# Mutating a minibinder against a ureidoglycine aminohydrolase cupin domain

A proline flanked by two glycines sat in the middle of the site, on a loop of the target, an (S)-ureidoglycine aminohydrolase cupin domain-containing protein from Dothideomycetes. Every structure and binding outcome described here was computed rather than measured.

Target sequence: MPVDFQSATERFKIPEAFGSHVFFRDIAGTKDADRAQDRLVGIWFRIEKGPEVGPGIHGYDECGVVWEGTVTLRDEIGNERTLGPGESFFIHRGSEVKFSSTDYGVCYKAAARPQGKL

Starting binder, 94 residues: GRYANVKVTPLTLEYLRRFVRHLREYGAIDLKDDAEVEAVVAEYEDVESVDEFLRRVRERFGREIAKLPPDKRAFMEFSLEKFIDIVEYLADLQ

This is the structural model for those sequences.
Amino acid sequence: MPVDFQSATERFKIPEAFGSHVFFRDIAGTKDADRAQDRLVGIWFRIEKGPEVGPGIHGYDECGVVWEGTVTLRDEIGNERTLGPGESFFIHRGSEVKFSSTDYGVCYKAAARPQGKL
Amino acid sequence: GRYANVKVTPLTLEYLRRFVRHLREYGAIDLKDDAEVEAVVAEYEDVESVDEFLRRVRERFGREIAKLPPDKRAFMEFSLEKFIDIVEYLADLQ
């Protein structure tokens, strides 16, 4: 099966999510949706300056790296870290994480879920 | 369905509590305080199976979410599906 390649310009095509200061788009993923235990998606994520926001409980593992700007992550027990370019994070299944930025932040993320699940 | 013989555990109810708090935080459900959150969670303490739990969760919270403006509705629907993922994961471990 051929490799799916993505242009760097994909990070500029991230639609606003939910009418908010958060933007994300699944840009690649496991093509066989029937393999529930072998799923992975790649995601461009952007957050603008604004209140912290999160999707609630993460039902899957997710990791990422800051590509540009800064992103602050805060978990449900109060651990907080502001990350810059090249710094990474791992959000465990069952965690509840909120994201924010004092200016803006861009991450590439990977999540153990089906592409386009919403 | 797939979880007809899988029981709801205390851990699943703890995740439900967190999900209900999340809905309250974003205005998707009109609850005054944590006591009302606990009352909602308590409605699920006697559910017979994860299949029944998931059906009631989708009906109950899907109804509340459906009342929201389109953008907030989409956000809370995303949150609901993430919660369902963790419930199914826990059920699969049994």

The binder faced the target with helices 1 and 4. Each mutant was made from the best design so far and compared with it.

## D85Y

Binder Asp85, on helix 4, lay against target Gly59 and formed a salt bridge with Lys117. The D85Y mutant was predicted to bind more tightly than the starting design, and the mutation was kept.

Tyrosine gave up the salt bridge but reached target Tyr60, Arg113, Pro114 and Leu118 as well as Gly59, which binder Ile86 now also touched. The surface buried by the ring probably outweighed the lost charge pair.

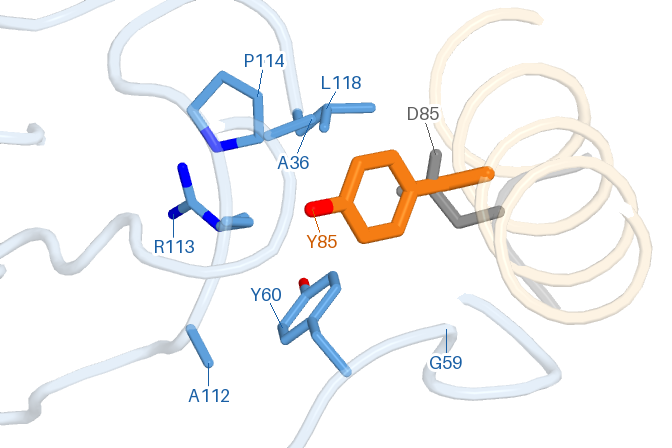
D85Y near target Gly59, Tyr60, Arg113, Pro114 and Leu118, with the old side chain gray, the new one orange and target residues blue. Dashes in these pictures mark polar contacts in a single prediction; the text goes by what most predictions agree on, which may be fewer bonds.

## Y26F

Binder Tyr26, on helix 1, hydrogen-bonded to the backbone of target Gly54. Relative to the best design so far, Y26F made a poorer predicted binder, so tyrosine stayed.

The mutant could not be placed reliably on the target. Phenylalanine lacks only the hydroxyl, which suggested that the hydrogen bond mattered.

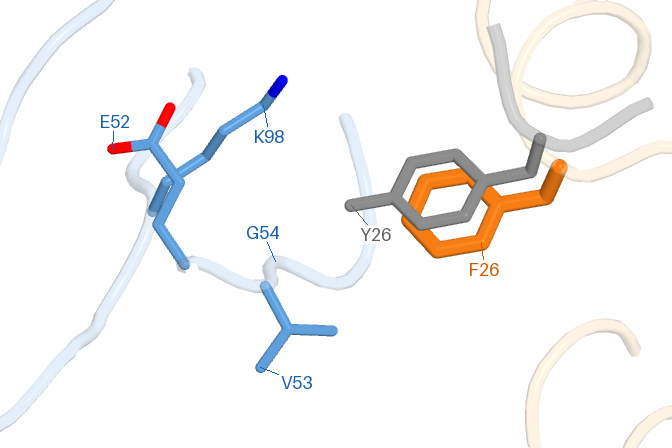
Y26F beside target Glu52, Val53, Gly54 and Lys98.

## F75V

Binder Phe75, on helix 4, covered target Phe18, Val53, Gly54 and Pro55. The F75V mutant was expected to show far weaker binding and was dropped.

No trustworthy arrangement of the complex emerged. Valine was probably too short to bridge the target's aromatic ring and proline loop, and it also suits helices less well.

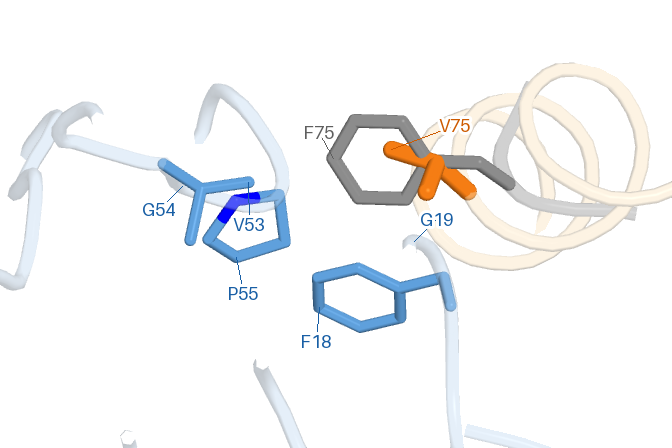
F75V with target Phe18, Val53, Gly54 and Pro55.

## K82I

Binder Lys82, on helix 4, touched target Pro55 and Tyr60, hydrogen-bonded to the latter, and sat near the similarly charged Arg113. The computed outcome of K82I was a greatly destabilized complex, and lysine stayed.

The mutant's position on the target was uncertain. One possibility is that isoleucine, which branches right next to the backbone, kept the helix from approaching the target loop.

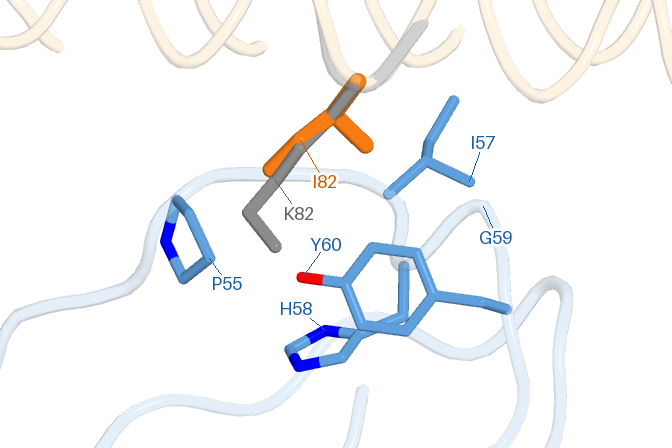
K82I, laid onto the earlier design's pose, near target Pro55, His58, Gly59 and Tyr60.

## R18E

Binder Arg18, on helix 1, rested on target Ile57, formed a salt bridge with Glu96 and hydrogen-bonded to the Gly94 backbone. With R18E, the modelled binder held the target far less firmly, and the mutation was discarded.

There was no dependable structure to inspect. Placing a negative charge near target Glu76 and Glu96 may have cost more than this particular design could absorb.

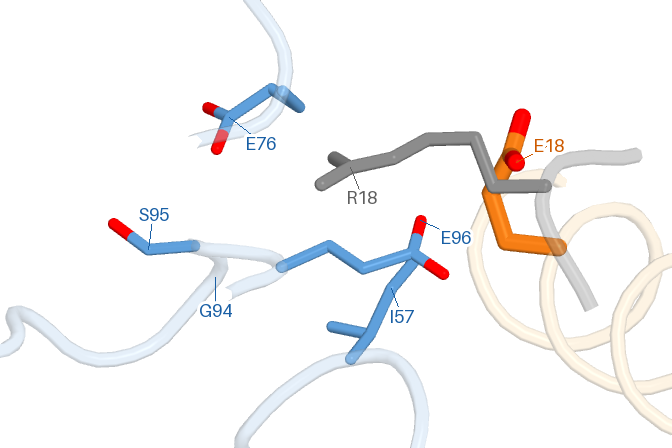
R18E among target Ile57, Glu76, Gly94 and Glu96.

## I86M

Binder Ile86, on helix 4, contacted target Gly59 and Arg93. The I86M mutant was predicted to bind more tightly and became the best design so far.

Methionine kept both contacts and added target Ile57 and Gly94. Its longer, flexible side chain seemed to fit better between the two loops carrying these residues.

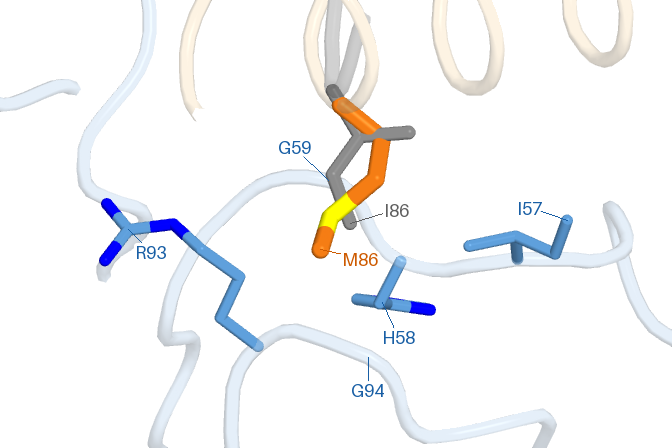
I86M with target Ile57, Gly59, Arg93 and Gly94.

## Y15F

Binder Tyr15, on helix 1, leaned on target Ile57 and Gly94. Y15F made a roughly equivalent binder in the prediction and was not adopted.

Phenylalanine touched the same residues, so the ring apparently did the work here, with little help from the hydroxyl.

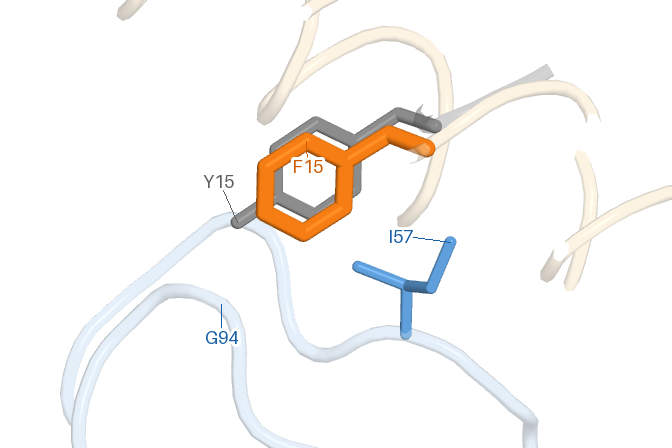
Y15F beside target Ile57 and Gly94.

## D92Y

Binder Asp92, on helix 4, had no consistent contact with the target. The D92Y mutant was expected to bind about on par with the best design so far, and aspartate stayed.

Tyrosine found no lasting partner either, presumably because it lay outside the interface. A backbone hydrogen bond appeared between binder Lys82 and target Gly59, without evident benefit.

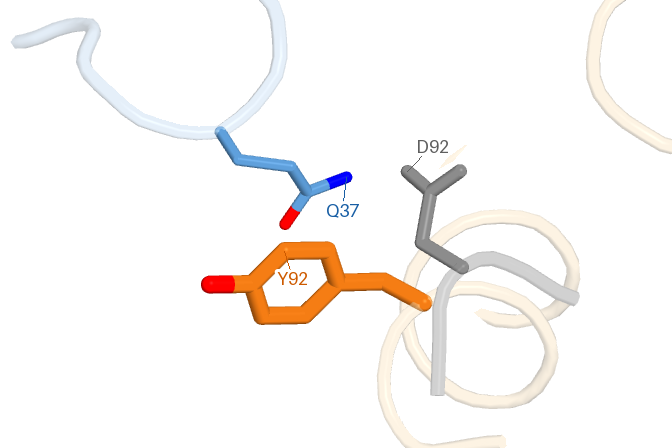
D92Y with target Gln37.

## R18E on the Met86 background

Binder Arg18 still contacted target Ile57, Gly94 and Glu96 when R18E was tried on the design carrying Met86. The computed outcome was a complex of essentially unchanged stability, and arginine was retained.

Glutamate kept the Ile57 contact but lost the salt bridge and hydrogen bond, and sat near the negative Glu96. The backbone bond from binder Lys82 to target Gly59 appeared here too. The extra packing from Met86 may have made the charge reversal tolerable, a reminder that one mutation can fare differently in different backgrounds.

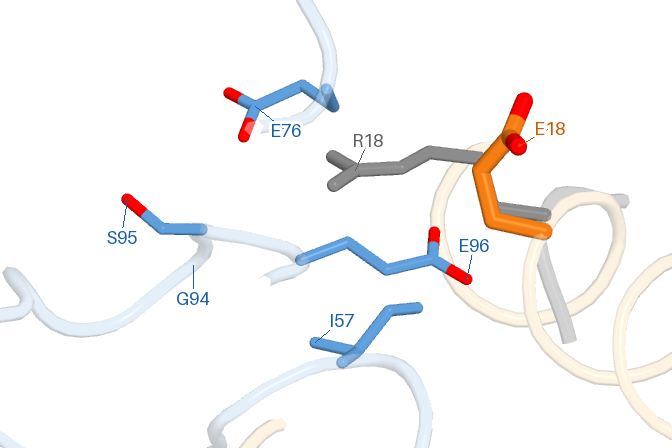
R18E in the Met86 design, with target Ile57, Glu76, Gly94 and Glu96.

## H22S

Binder His22, on helix 1, lay over target Pro55 and Gly56 and hydrogen-bonded to the Pro55 backbone. With H22S, the binder was predicted to hold the target much less firmly, so histidine stayed.

No convincing binding mode was found. Serine can form hydrogen bonds, but it probably lacked both the reach and the flat surface of the ring.

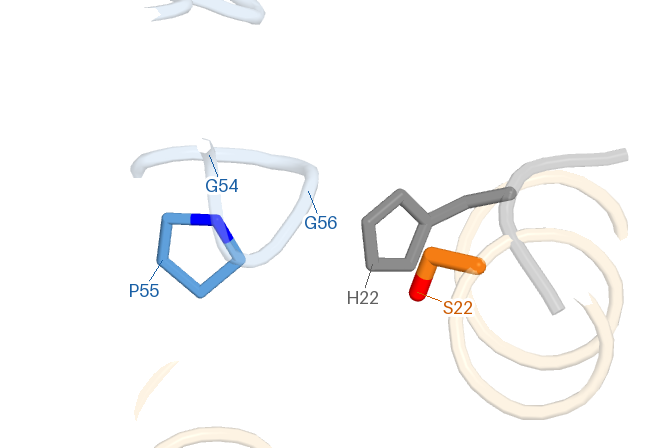
H22S beside target Gly54, Pro55 and Gly56.

## M86N

Binder Met86 nestled among target Ile57, Gly59, Arg93 and Gly94. The M86N mutant was predicted to bind far less tightly and was rejected.

Its placement was too uncertain to give contacts. A short polar amide is costly to bury and likely could not replace the hydrophobic packing of methionine or isoleucine.

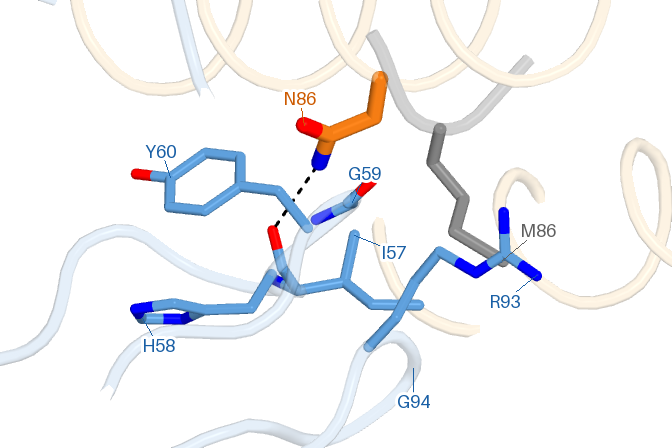
M86N among target Ile57, Gly59, Arg93 and Gly94.

## F19H

Binder Phe19, on helix 1, only grazed target Ile57. Relative to the best design so far, F19H made a better predicted binder and was carried forward.

Histidine made equally marginal contact. The backbone bond between binder Lys82 and target Gly59 was gained, but it had also appeared in mutants that brought no improvement, so the contacts did not explain this result.

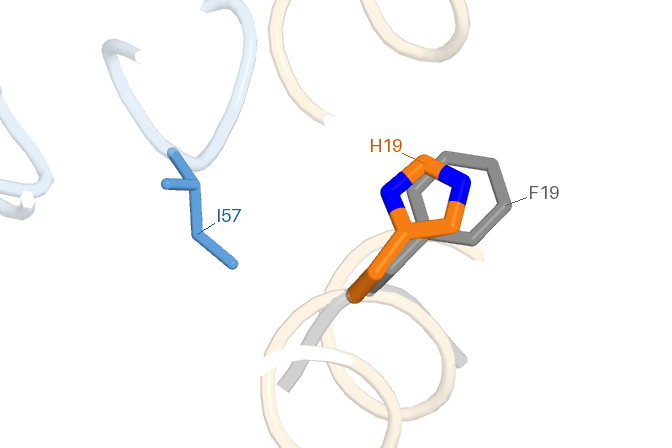
F19H near target Ile57.

## Y15D

The ring of binder Tyr15 still sat against target Ile57 and Gly94. The Y15D mutant was expected to show weaker binding and was set aside.

Aspartate lost Gly94 and merely brushed Ile57. Together with Y15F, this suggested that the position needed a broad, mostly nonpolar surface.

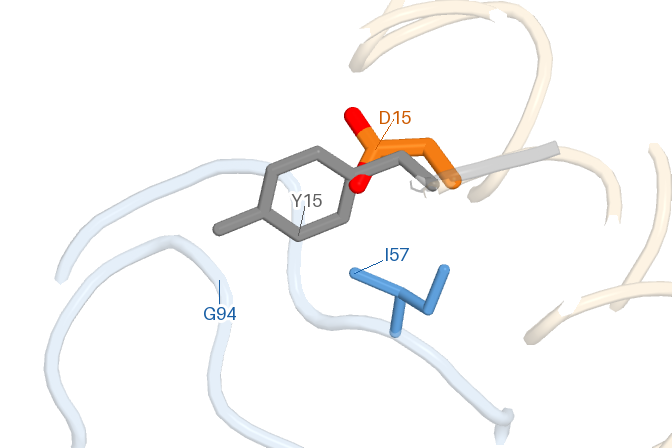
Y15D beside target Ile57 and Gly94.

## D71S

Binder Asp71, on helix 4, touched target Gly19. The modelled outcome of D71S was a complex about as stable as before, and the mutation was not kept.

Serine just skimmed target Ala17. Binder Tyr26 picked up target Val53, while binder Ala74 lost target Phe18. This edge of the interface seemed to contribute little.

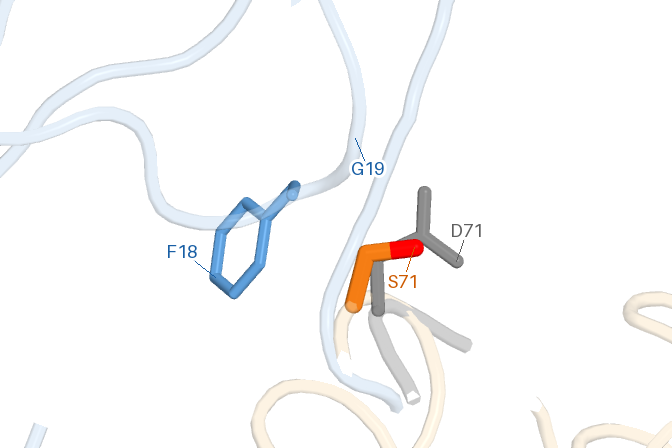
D71S near target Phe18 and Gly19.

## K82R

Binder Lys82 now hydrogen-bonded to target His58 and Tyr60 and, backbone to backbone, to Gly59, while still touching Pro55. With K82R, the binder was predicted to hold the target about as firmly, so lysine stayed.

Arginine kept the Gly59 and Tyr60 bonds, lost His58 and Pro55, and lay against Arg113 despite their shared charge. The exact side-chain contacts seemed to matter little.

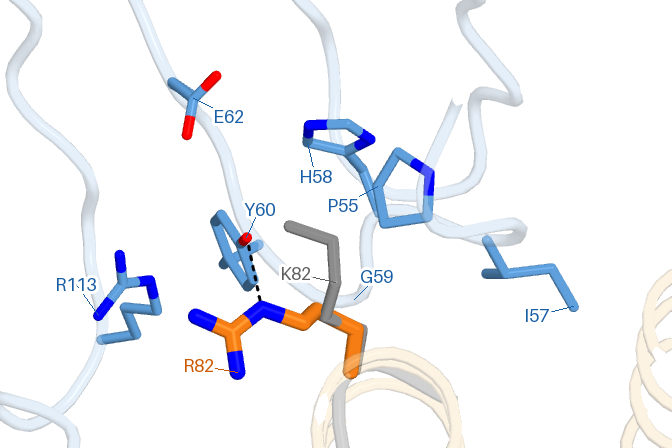
K82R with target Pro55, His58, Gly59, Tyr60 and Arg113.

## K82G

K82G removed the binder side chain that reached target Pro55, His58 and Tyr60. The mutant was predicted to bind more tightly and became the best design so far.

Glycine kept only the backbone hydrogen bond with target Gly59. Elsewhere, binder Tyr26 gained target Val53 and binder Ala74 lost target Phe18. Although glycine usually destabilizes helices, here it may have relieved both crowding and repulsion from target Arg113. Isoleucine had also removed the charge, but its branched bulk presumably obstructed the close backbone approach.

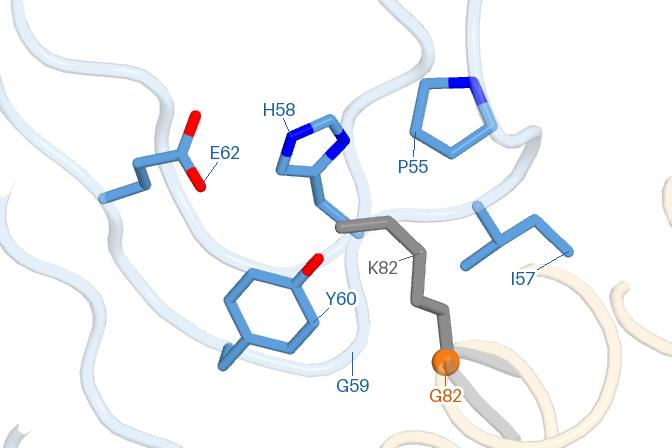
K82G near target Pro55, His58, Gly59 and Tyr60.

## S79V

Binder Ser79, on helix 4, hydrogen-bonded to the backbone of target Pro55. S79V made a poorer predicted binder, and serine stayed.

Valine touched Pro55 without bonding to it, and binder His22 switched its hydrogen bonding from the Pro55 backbone to those of Gly54 and Gly56. Nonpolar contact probably could not repay Pro55's loss of both polar partners.

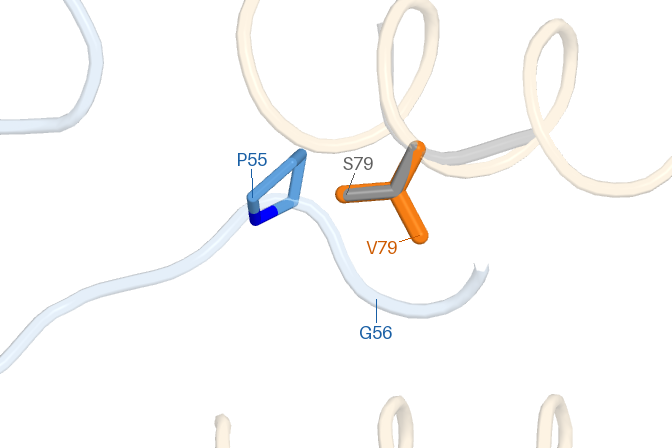
S79V beside target Pro55 and Gly56.

## Y15F on the His19/Gly82 background

Binder Tyr15 still contacted target Ile57 and Gly94. In this background, Y15F was expected to give binding roughly on par with the best design so far, and tyrosine was retained.

Phenylalanine preserved both contacts, again suggesting that the hydroxyl was dispensable.

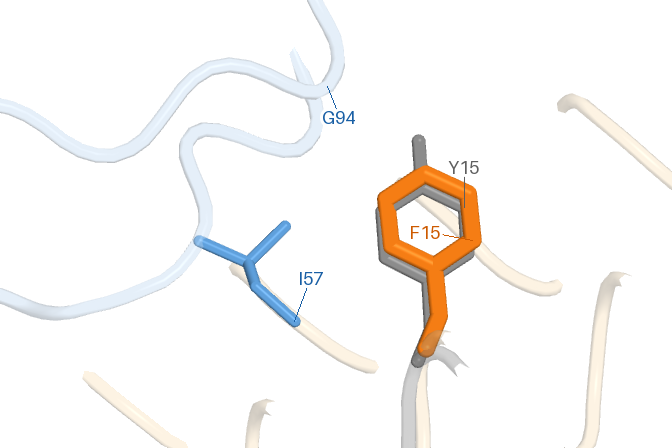
Y15F in the His19/Gly82 design, with target Ile57 and Gly94.

## D85Y/I86M/F19H/K82G

The best design overall carried D85Y/I86M/F19H/K82G. It was predicted to bind far better than the starting design, and its interface was modelled with confidence.

Final sequence: GRYANVKVTPLTLEYLRRHVRHLREYGAIDLKDDAEVEAVVAEYEDVESVDEFLRRVRERFGREIAKLPPDKRAFMEFSLEGFIYMVEYLADLQ

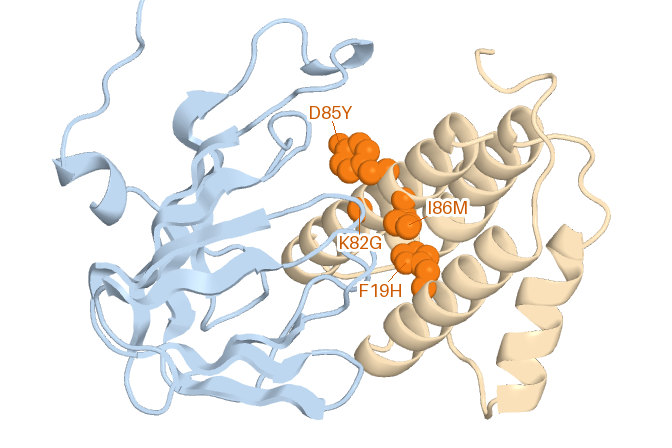
The whole final complex, with the target pale blue, the binder pale orange and the side chains that differ from the start as orange spheres.

## What this target wanted from a binder

The predictions favored a binder that covered the target's loop from Gly54 to Tyr60 and satisfied its backbone. Binder His22, Tyr26 and Ser79 supplied side-chain hydrogen bonds, while position 82 bonded through its own backbone and did best as glycine.

Around those bonds, they favored broad packing surfaces on the binder: phenylalanine at 75, tyrosine at 85, methionine at 86, and either tyrosine or phenylalanine at 15. Histidine was preferred at 19 for unclear reasons, and arginine was the safer choice at 18. Binder Glu25 paired with target Lys98, and binder Phe78 and Tyr89 added packing, but none of these was varied. The mutations at 71 and 92 made little difference.

The predictions argued against removing the side-chain hydrogen bonds to the target's Gly54 and Pro55 backbone, shrinking the binder's rings at 15, 22 or 75, putting a short polar residue at 86, or placing a branched one like isoleucine at 82.